# Swapping side chains on a nanobody against a GCN5 family acetyltransferase

The target was a GCN5 family acetyltransferase from an unclassified Marinomonas.

Target sequence: MKEVKEGKAFLESKRLKLRQWQESDLVAFAKLNSDPKVMKFFPNPLGREQSDKLAERLKANISENAYGLWALELLESNTFIGFVGLNKVEVGTGIPDAPMVEIGWRLDASHWGKGYAPEAAKLALDYAFRELKLDEVYSFTSLLNEPSQRVMQKIGMQNTNQDFDHGMLEEGHRLRRHCLYRISSDDWLLTK

Starting nanobody, numbered sequentially along the chain: QVQLVESGGGLVQAGGSLRLSCAASGYTDGILNMGWYRQAPGKERELVAGIFTRSGSTYYADSVKGRFTISRDNAKNTVYLQMNSLKPEDTAVYYCAAGDGGVFFYYYWGQGTQVTVSS

Backbone model:
Amino acid sequence: MKEVKEGKAFLESKRLKLRQWQESDLVAFAKLNSDPKVMKFFPNPLGREQSDKLAERLKANISENAYGLWALELLESNTFIGFVGLNKVEVGTGIPDAPMVEIGWRLDASHWGKGYAPEAAKLALDYAFRELKLDEVYSFTSLLNEPSQRVMQKIGMQNTNQDFDHGMLEEGHRLRRHCLYRISSDDWLLTK
Amino acid sequence: QVQLVESGGGLVQAGGSLRLSCAASGYTDGILNMGWYRQAPGKERELVAGIFTRSGSTYYADSVKGRFTISRDNAKNTVYLQMNSLKPEDTAVYYCAAGDGGVFFYYYWGQGTQVTVSS
């Protein structure tokens, strides 16, 4: 496993760095997690304490597994703008084809529309297939979340047509119905 | 981080009853549902029962309907599984799970408590 040091890039593109979480991220992270525009497709916005605890969990996951949901930073300004990365989905979640590894992202609204999510997600996919040697990576979101579906498509993922009801959400919840996208290692390596 | 501690497991004769408890601690404000899963040796973990924390609505695996009842103490973030009319096939490690929808729908898991039903 790679040991991730605070402040150093775990993965890097022309404009972006994926790195370990640090304390200076917490204020900006809490702000994006309380933003109704950002949290539109998640059950509830987060309060400050919830946001801080989430960052702590994400930091620990990266330290333990040598991958996870990395803090996303703009190189130009050294600005934290959200997260992008990989997450293990366990058996018992009600999601088709679990256990698996998912890819996901959440960016501050002021940084949308600049191609940052696809750029960072491609770094994460390349790591998943080249370093972790995974056979496939998934992503899932509410059917209502068209922006994230467009990102999934831009990074080469295909809709599996295995729409499902998310087990954490009760019947009638507006976000309950989810889509499932997938990309295989073969597909990723051939399209590069 | 949320921690889940199960208790109440043990050895019981077929036809008997056990009551499992799961106490959630840490930061629990974002928990959407809590429930029980079980895993017998050599088998995959499977759903037993769950409860949505806001509405109190419950759901059960077909194999336990009518025999098991899940309930929640809202004030203490504790869920209970009353297991009646136990059968040898109910033998498994029982895990408490709590679903957090804050970022990516994530389950916290307890360490498990052994339930053994002798014939």
């Amino acid at each position: 496993m790679k040991e991730v040091k605070e402040g150093k890039a775990f993965l890097e593109s022309k404009r972006l760095k994926l790195r370990q979480w640090q304390e200076s991220d917490l204020v900006a992270f809490a702000k994006l997690n309380s933003d109704p525009k950002v949290m539109k497709f998640f059950p509830n916005p987060l309060g400050r304490e919830q946001s801080d605890k989430l960052a702590e969990r994400l930091k620990a996951n990266i330290s333990e597994n040598a991958y996870g949901l990395w803090a996303l930073e703009l190189l130009e300004s050294n600005t934290f703008i959200g997260f992008v990365g990989l997450n293990k989905v366990e058996v018992g979640t009600g999601i088709p084809d679990a256990p698996m590894v998912e890819i996901g992202w959440r960016l501050d609204a002021s940084h949308w529309g600049k191609g940052y999510a696809p750029e960072a997600a491609k770094l994460a996919l390349d790591y998943a297939f080249r370093e972790l040697k995974l056979d496939e990576v998934y992503s899932f979101t509410s059917l209502l979340n068209e922006p994230s579906q467009r990102v999934m498509q831009k990074i080469g993922m295909q809709n599996t047509n295995q729409d499902f009801d998310h087990g954490m959400l009760e019947e009638g919840h507006r976000l309950r119905r989810h889509c499932l996208y997938r990309i295989s290692s073969d597909d990723w390596l051939l399209t590069k | 981080q949320v921690q889940l501690v199960e208790s109440g497991g043990g050895l019981v004769q077929a036809g008997g009853s056990l009551r499992l408890s799961c106490a959630a601690s840490g930061y629990t404000d974002g928990i959407l549902n809590m429930g029980w899963y079980r895993q017998a040796p050599g088998k995959e973990r499977e759903l037993v029962a769950g409860i949505f924390t806001r509405s109190g609505s419950t759901y059960y695996a077909d194999s336990v309907k009518g025999r098991f009842t899940i309930s929640r103490d809202n004030a203490k973030n504790t869920v209970y599984l009353q297991m009646n009319s136990l059968k040898p096939e109910d033998t498994a490690v029982y895990y408490c799970a709590a679903g957090d929808g804050g970022v990516f729908f994530y389950y916290y898991w307890g360490q498990g408590t052994q339930v053994t039903v002798s014939s």

Nothing was measured at the bench, so every structure and outcome here is a computed prediction.

## V to Y at position 103

This first swap, in CDR3, was predicted to boost binding. The binder's valine had rested against target L54, F83 and R106. Tyrosine kept F83, reached L69 and N87, and hydrogen-bonded to target E102, while the binder's neighboring F104 shifted toward target F42, P43 and H166. The larger ring probably filled this site better, and the variant became the working design.

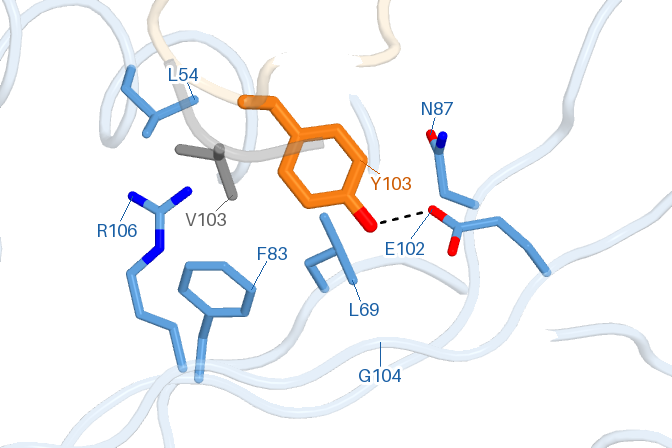
V to Y at position 103 near target L69, F83, N87 and E102, with the old side chain gray, the new one orange and target residues blue. Throughout, dashed lines are the polar contacts of just the one model drawn; some don't hold up in repeat predictions, and the text doesn't count them.

## S to N at position 55, Y to F at position 103

These swaps, in CDR2 and CDR3, scored about level with the working design and were not kept. N55 touched target E170 without serine's hydrogen bond. F103 lost the bond to target E102 but lay against L54, L58, L69 and N87. So perhaps the ring mattered more than its hydroxyl, though a new salt bridge from binder R54 to target E170 may have compensated.

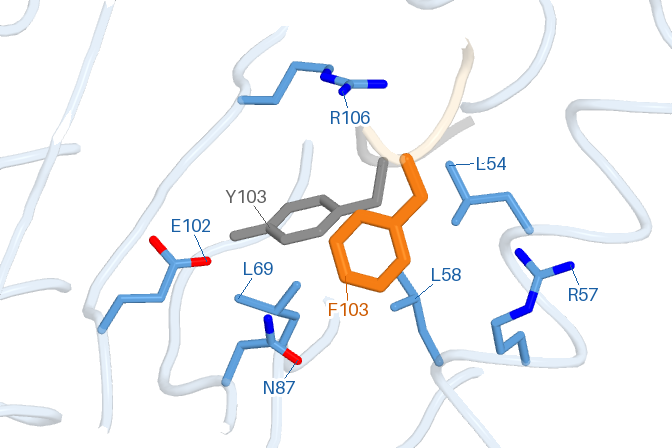
Y to F at position 103, with target L54, L58, L69, N87 and E102.

## F to Y at position 52

Adding this hydroxyl in CDR2 left predicted binding essentially unchanged. The ring still lay on target M168, L169 and E170, and gained hydrogen bonds to the backbone of G167 and L169. Such bonds may only repay the cost of displacing water. Phenylalanine stayed.

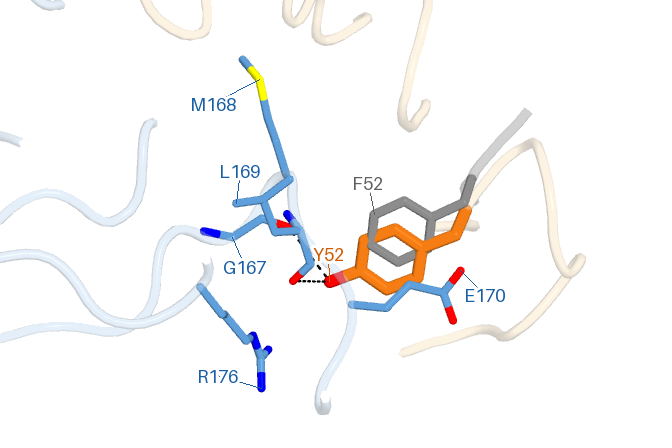
F to Y at position 52, beside target G167 through E170.

## N to S at position 33, G to S at position 102

Together, these CDR1 and CDR3 swaps were computed to be unfavorable and were dropped. Binder N33 had bonded to the backbone of target G167 and leaned on M168, whereas the shorter serine only grazed M168. Binder S102 kept its backbone bond to target R106 and added contacts with L46 and L54. That makes position 33 the likelier cause, although it was not tested alone.

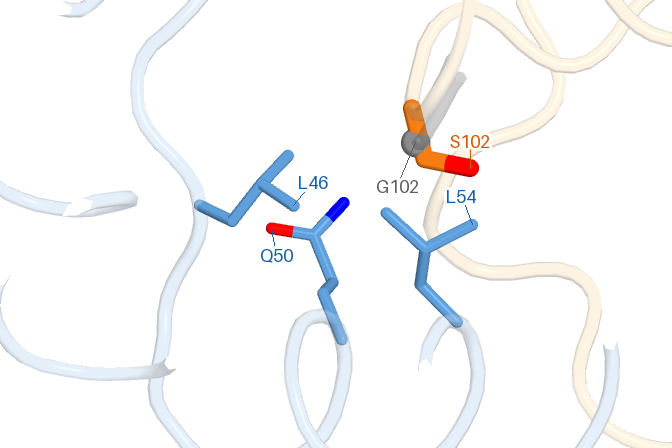
G to S at position 102, with target L46, Q50 and L54.

## L to Q at position 32, D to E at position 100

The variant with these CDR1 and CDR3 swaps scored below the working design and was set aside. Binder L32 had nestled against target P43 and M168, but polar glutamine merely brushed N44 and M168. At position 100, either acid formed a salt bridge with target R57. Lost hydrophobic contact is a plausible explanation.

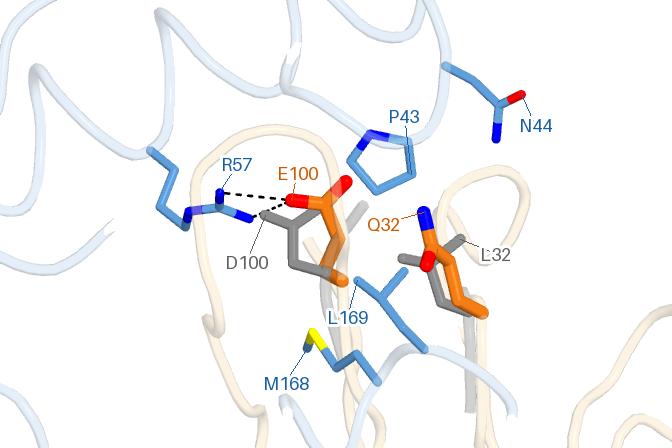
L to Q at position 32 and D to E at position 100, with target P43, N44, R57 and M168.

## G to P at position 102

Proline in CDR3 was predicted to diminish binding, so glycine remained. The backbone bond to target R106 gave way to one with H166, and proline settled against P43, H166 and L169. The whole pose moved, costing binder N33 its bond to target G167. Proline restricts the backbone and lacks an amide hydrogen, which probably disrupted the loop's fit.

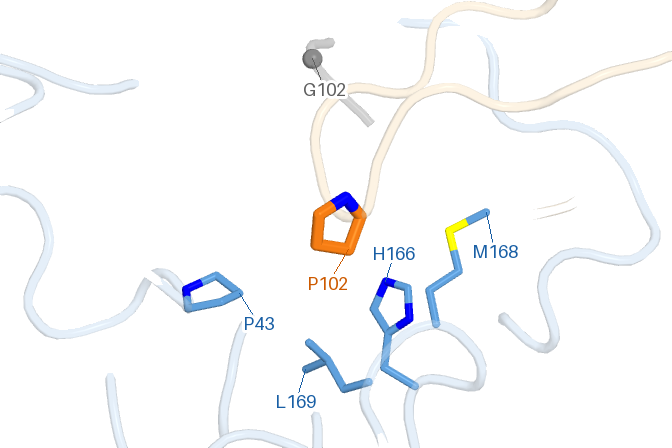
G to P at position 102 near target P43, H166 and L169, with the old binder overlaid on the new pose.

## G to S at position 102, F to K at position 104

With these two CDR3 swaps, the nanobody was predicted to bind more tightly. Serine held the backbone bond to target R106 and met L46, Q50 and L54. Binder F104 had touched target F42, P43, H166, M168 and L169. Lysine kept F42 and a backbone bond to H166, formed a salt bridge with target E102, and bonded to the backbone of F140. A long, positive side chain seems suited to that acidic spot, but the two swaps share the credit. Both entered the working design.

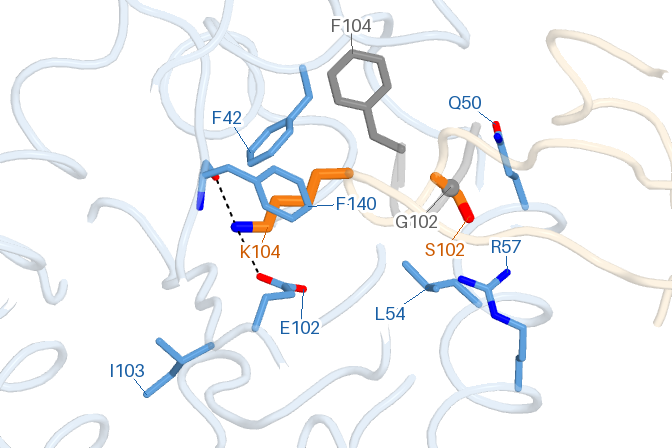
G to S at position 102 and F to K at position 104, with target F42, Q50, L54, E102 and F140.

## Y to K at position 103, K to H at position 104

This CDR3 pair scored far below the working design and was discarded. Binder K103 touched only target L54 and L58, abandoning tyrosine's contacts. Binder H104 hydrogen-bonded to target E102, but the salt bridge and the bonds to F140 and H166 were gone. Moving the charge one position along apparently disturbed two anchors at once.

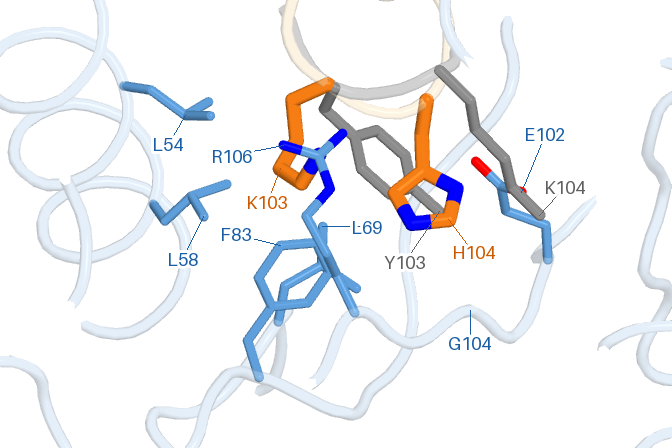
Y to K at position 103 and K to H at position 104, with target L54, L58, F83 and E102.

## F to L at position 105

Leucine at this CDR3 position was computed to be unfavorable. It retained phenylalanine's contacts with target T93, I95, H166 and M168 but no longer reached F140, suggesting that the site preferred an aromatic ring. Phenylalanine stayed.

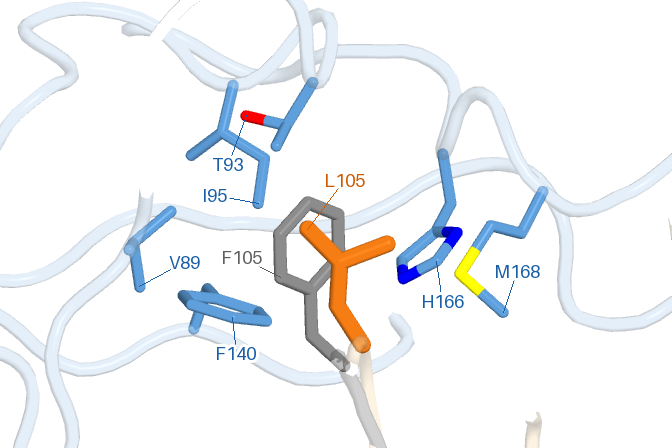
F to L at position 105, among target T93, I95, F140, H166 and M168.

## Y to D at position 27, G to V at position 101

These CDR1 and CDR3 swaps gave a variant predicted to bind more weakly, and neither was kept. Binder Y27 had spanned target E49, Q50 and K53, while aspartate reached only K53, forming a salt bridge. V101 pressed on target P43 and M168, which glycine had scarcely met, but binder L32 lost M168. Either the missing ring or crowding by valine could have been responsible.

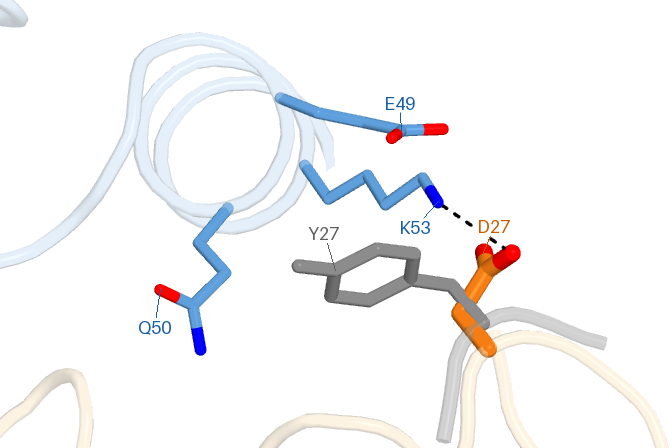
Y to D at position 27, beside target E49, Q50 and K53.

## S to R at position 55, S to N at position 102

These CDR2 and CDR3 swaps were computed to be roughly neutral. R55 replaced a hydrogen bond to target E170 with a salt bridge. Binder N102 kept target L46 and the backbone bond to R106, but lost Q50 and L54. The effects may have cancelled, or both may have been small. The serines remained.

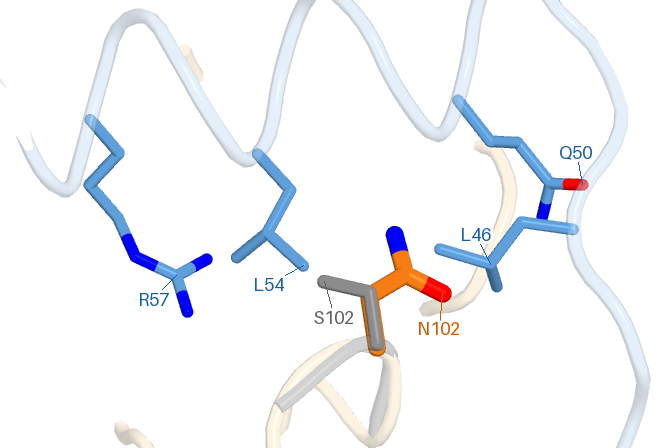
S to N at position 102, with target L46, Q50 and L54.

## Y to V at position 103

Restoring the original CDR3 valine was predicted to diminish binding. It touched only target L54, giving up L69, F83, N87 and E102. This echoed the first variant, now with different neighbors, and again argued for a large ring. Tyrosine stayed.

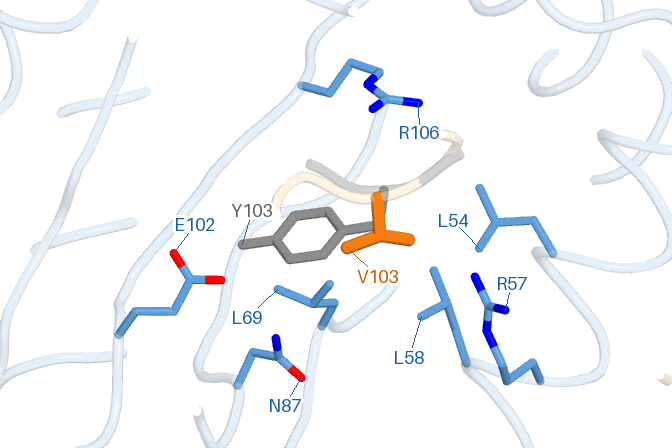
Y to V at position 103, with target L54, L69, N87 and E102.

## G to R at position 99

Arginine early in CDR3 scored below the working design and was dropped. Glycine had hardly touched target M168, whereas arginine lay against it and bonded to the backbone of G167. However, binder N33 and Y107 both lost M168, so the bulky newcomer probably displaced useful contacts.

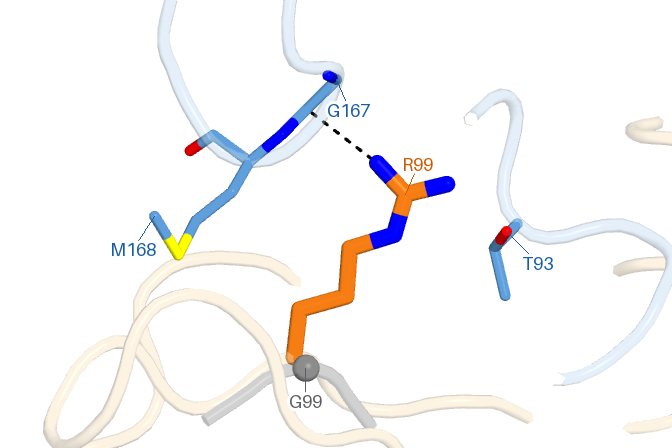
G to R at position 99, near target T93, G167 and M168.

## F to L at position 52, S to T at position 57

This CDR2 variant was predicted to bind more weakly and was not carried forward. L52 kept target M168 and E170 but lost L169, and T57 lacked serine's hydrogen bond to E170. Either swap could have loosened the hold on that target loop.

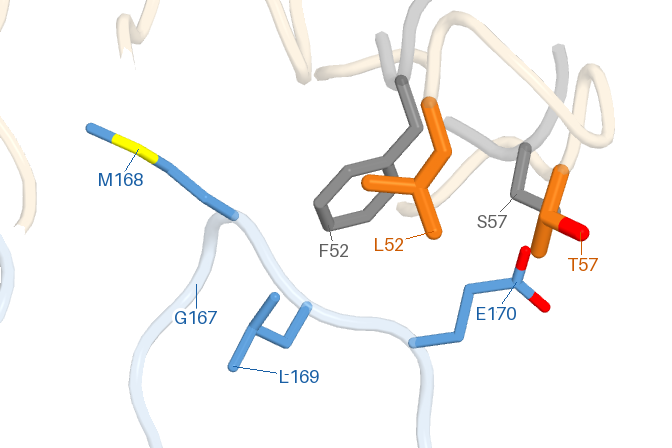
F to L at position 52 and S to T at position 57, with target M168, L169 and E170.

## F to Y at position 105, Y to L at position 106

Together, these CDR3 swaps were predicted to boost binding, and both were kept. Binder Y105 retained target T93, I95 and F140, exchanged H166 and M168 for V89, and hydrogen-bonded to N87, E90 and T93. Binder L106 leaned on target R57, as tyrosine had. Binder K104 gained bonds to target S139 and the I103 backbone, although binder D100 lost its salt bridge. The new hydroxyl is a plausible contributor, but neither swap was isolated.

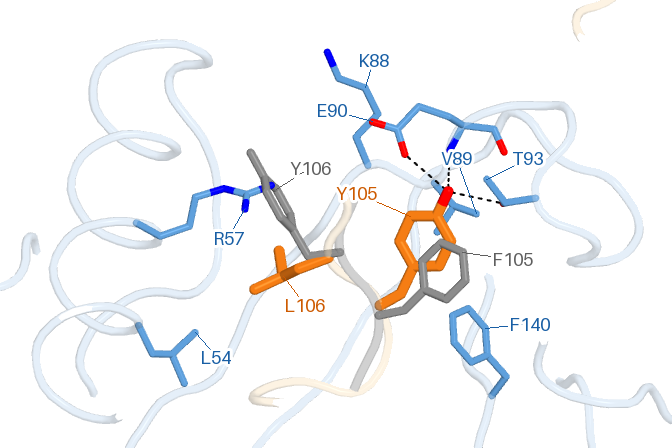
F to Y at position 105 and Y to L at position 106, with target R57, V89, E90, T93 and F140.

## What this target wanted

That last variant was the best overall. It scored far above the start, with a confidently predicted interface, and all its changes lay in CDR3: S102, Y103, K104, Y105 and L106.

Final sequence: QVQLVESGGGLVQAGGSLRLSCAASGYTDGILNMGWYRQAPGKERELVAGIFTRSGSTYYADSVKGRFTISRDNAKNTVYLQMNSLKPEDTAVYYCAAGDGSYKYLYYWGQGTQVTVSS

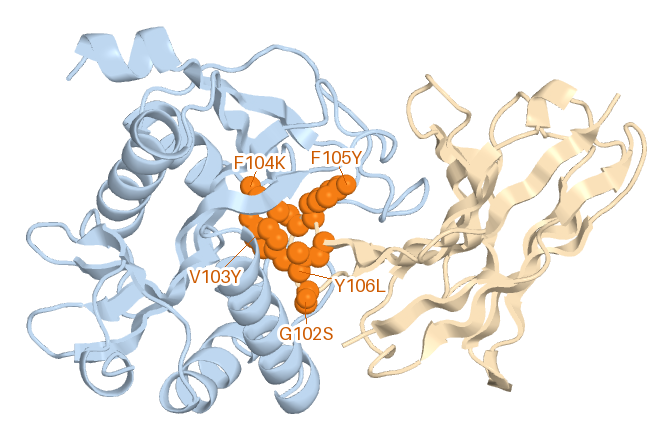
The final complex, with the target pale blue, the binder pale orange and the changed side chains as orange spheres.

The predictions favored an aromatic ring at binder position 103, against target L69 and N87, and another at 105, near target F140, where tyrosine also found polar partners. Between them, the best design placed lysine at 104, pairing with target E102. Serine at binder 102 and leucine at 106 accompanied gains but were never tested alone.

Around that core, the predictions favored keeping binder L32, N33, S57 and an aromatic at 52 against the target's G167 to E170 loop, and Y27 against its E49 to K53 stretch, though most of that evidence came from paired swaps. Position 55 appeared tolerant of other polar residues.

They disfavored proline at binder 102, arginine at 99, smaller aliphatic side chains at 103 or 105, and especially lysine at 103 combined with histidine at 104. A new hydrogen bond or salt bridge was no guarantee of tighter predicted binding, particularly when existing packing was lost.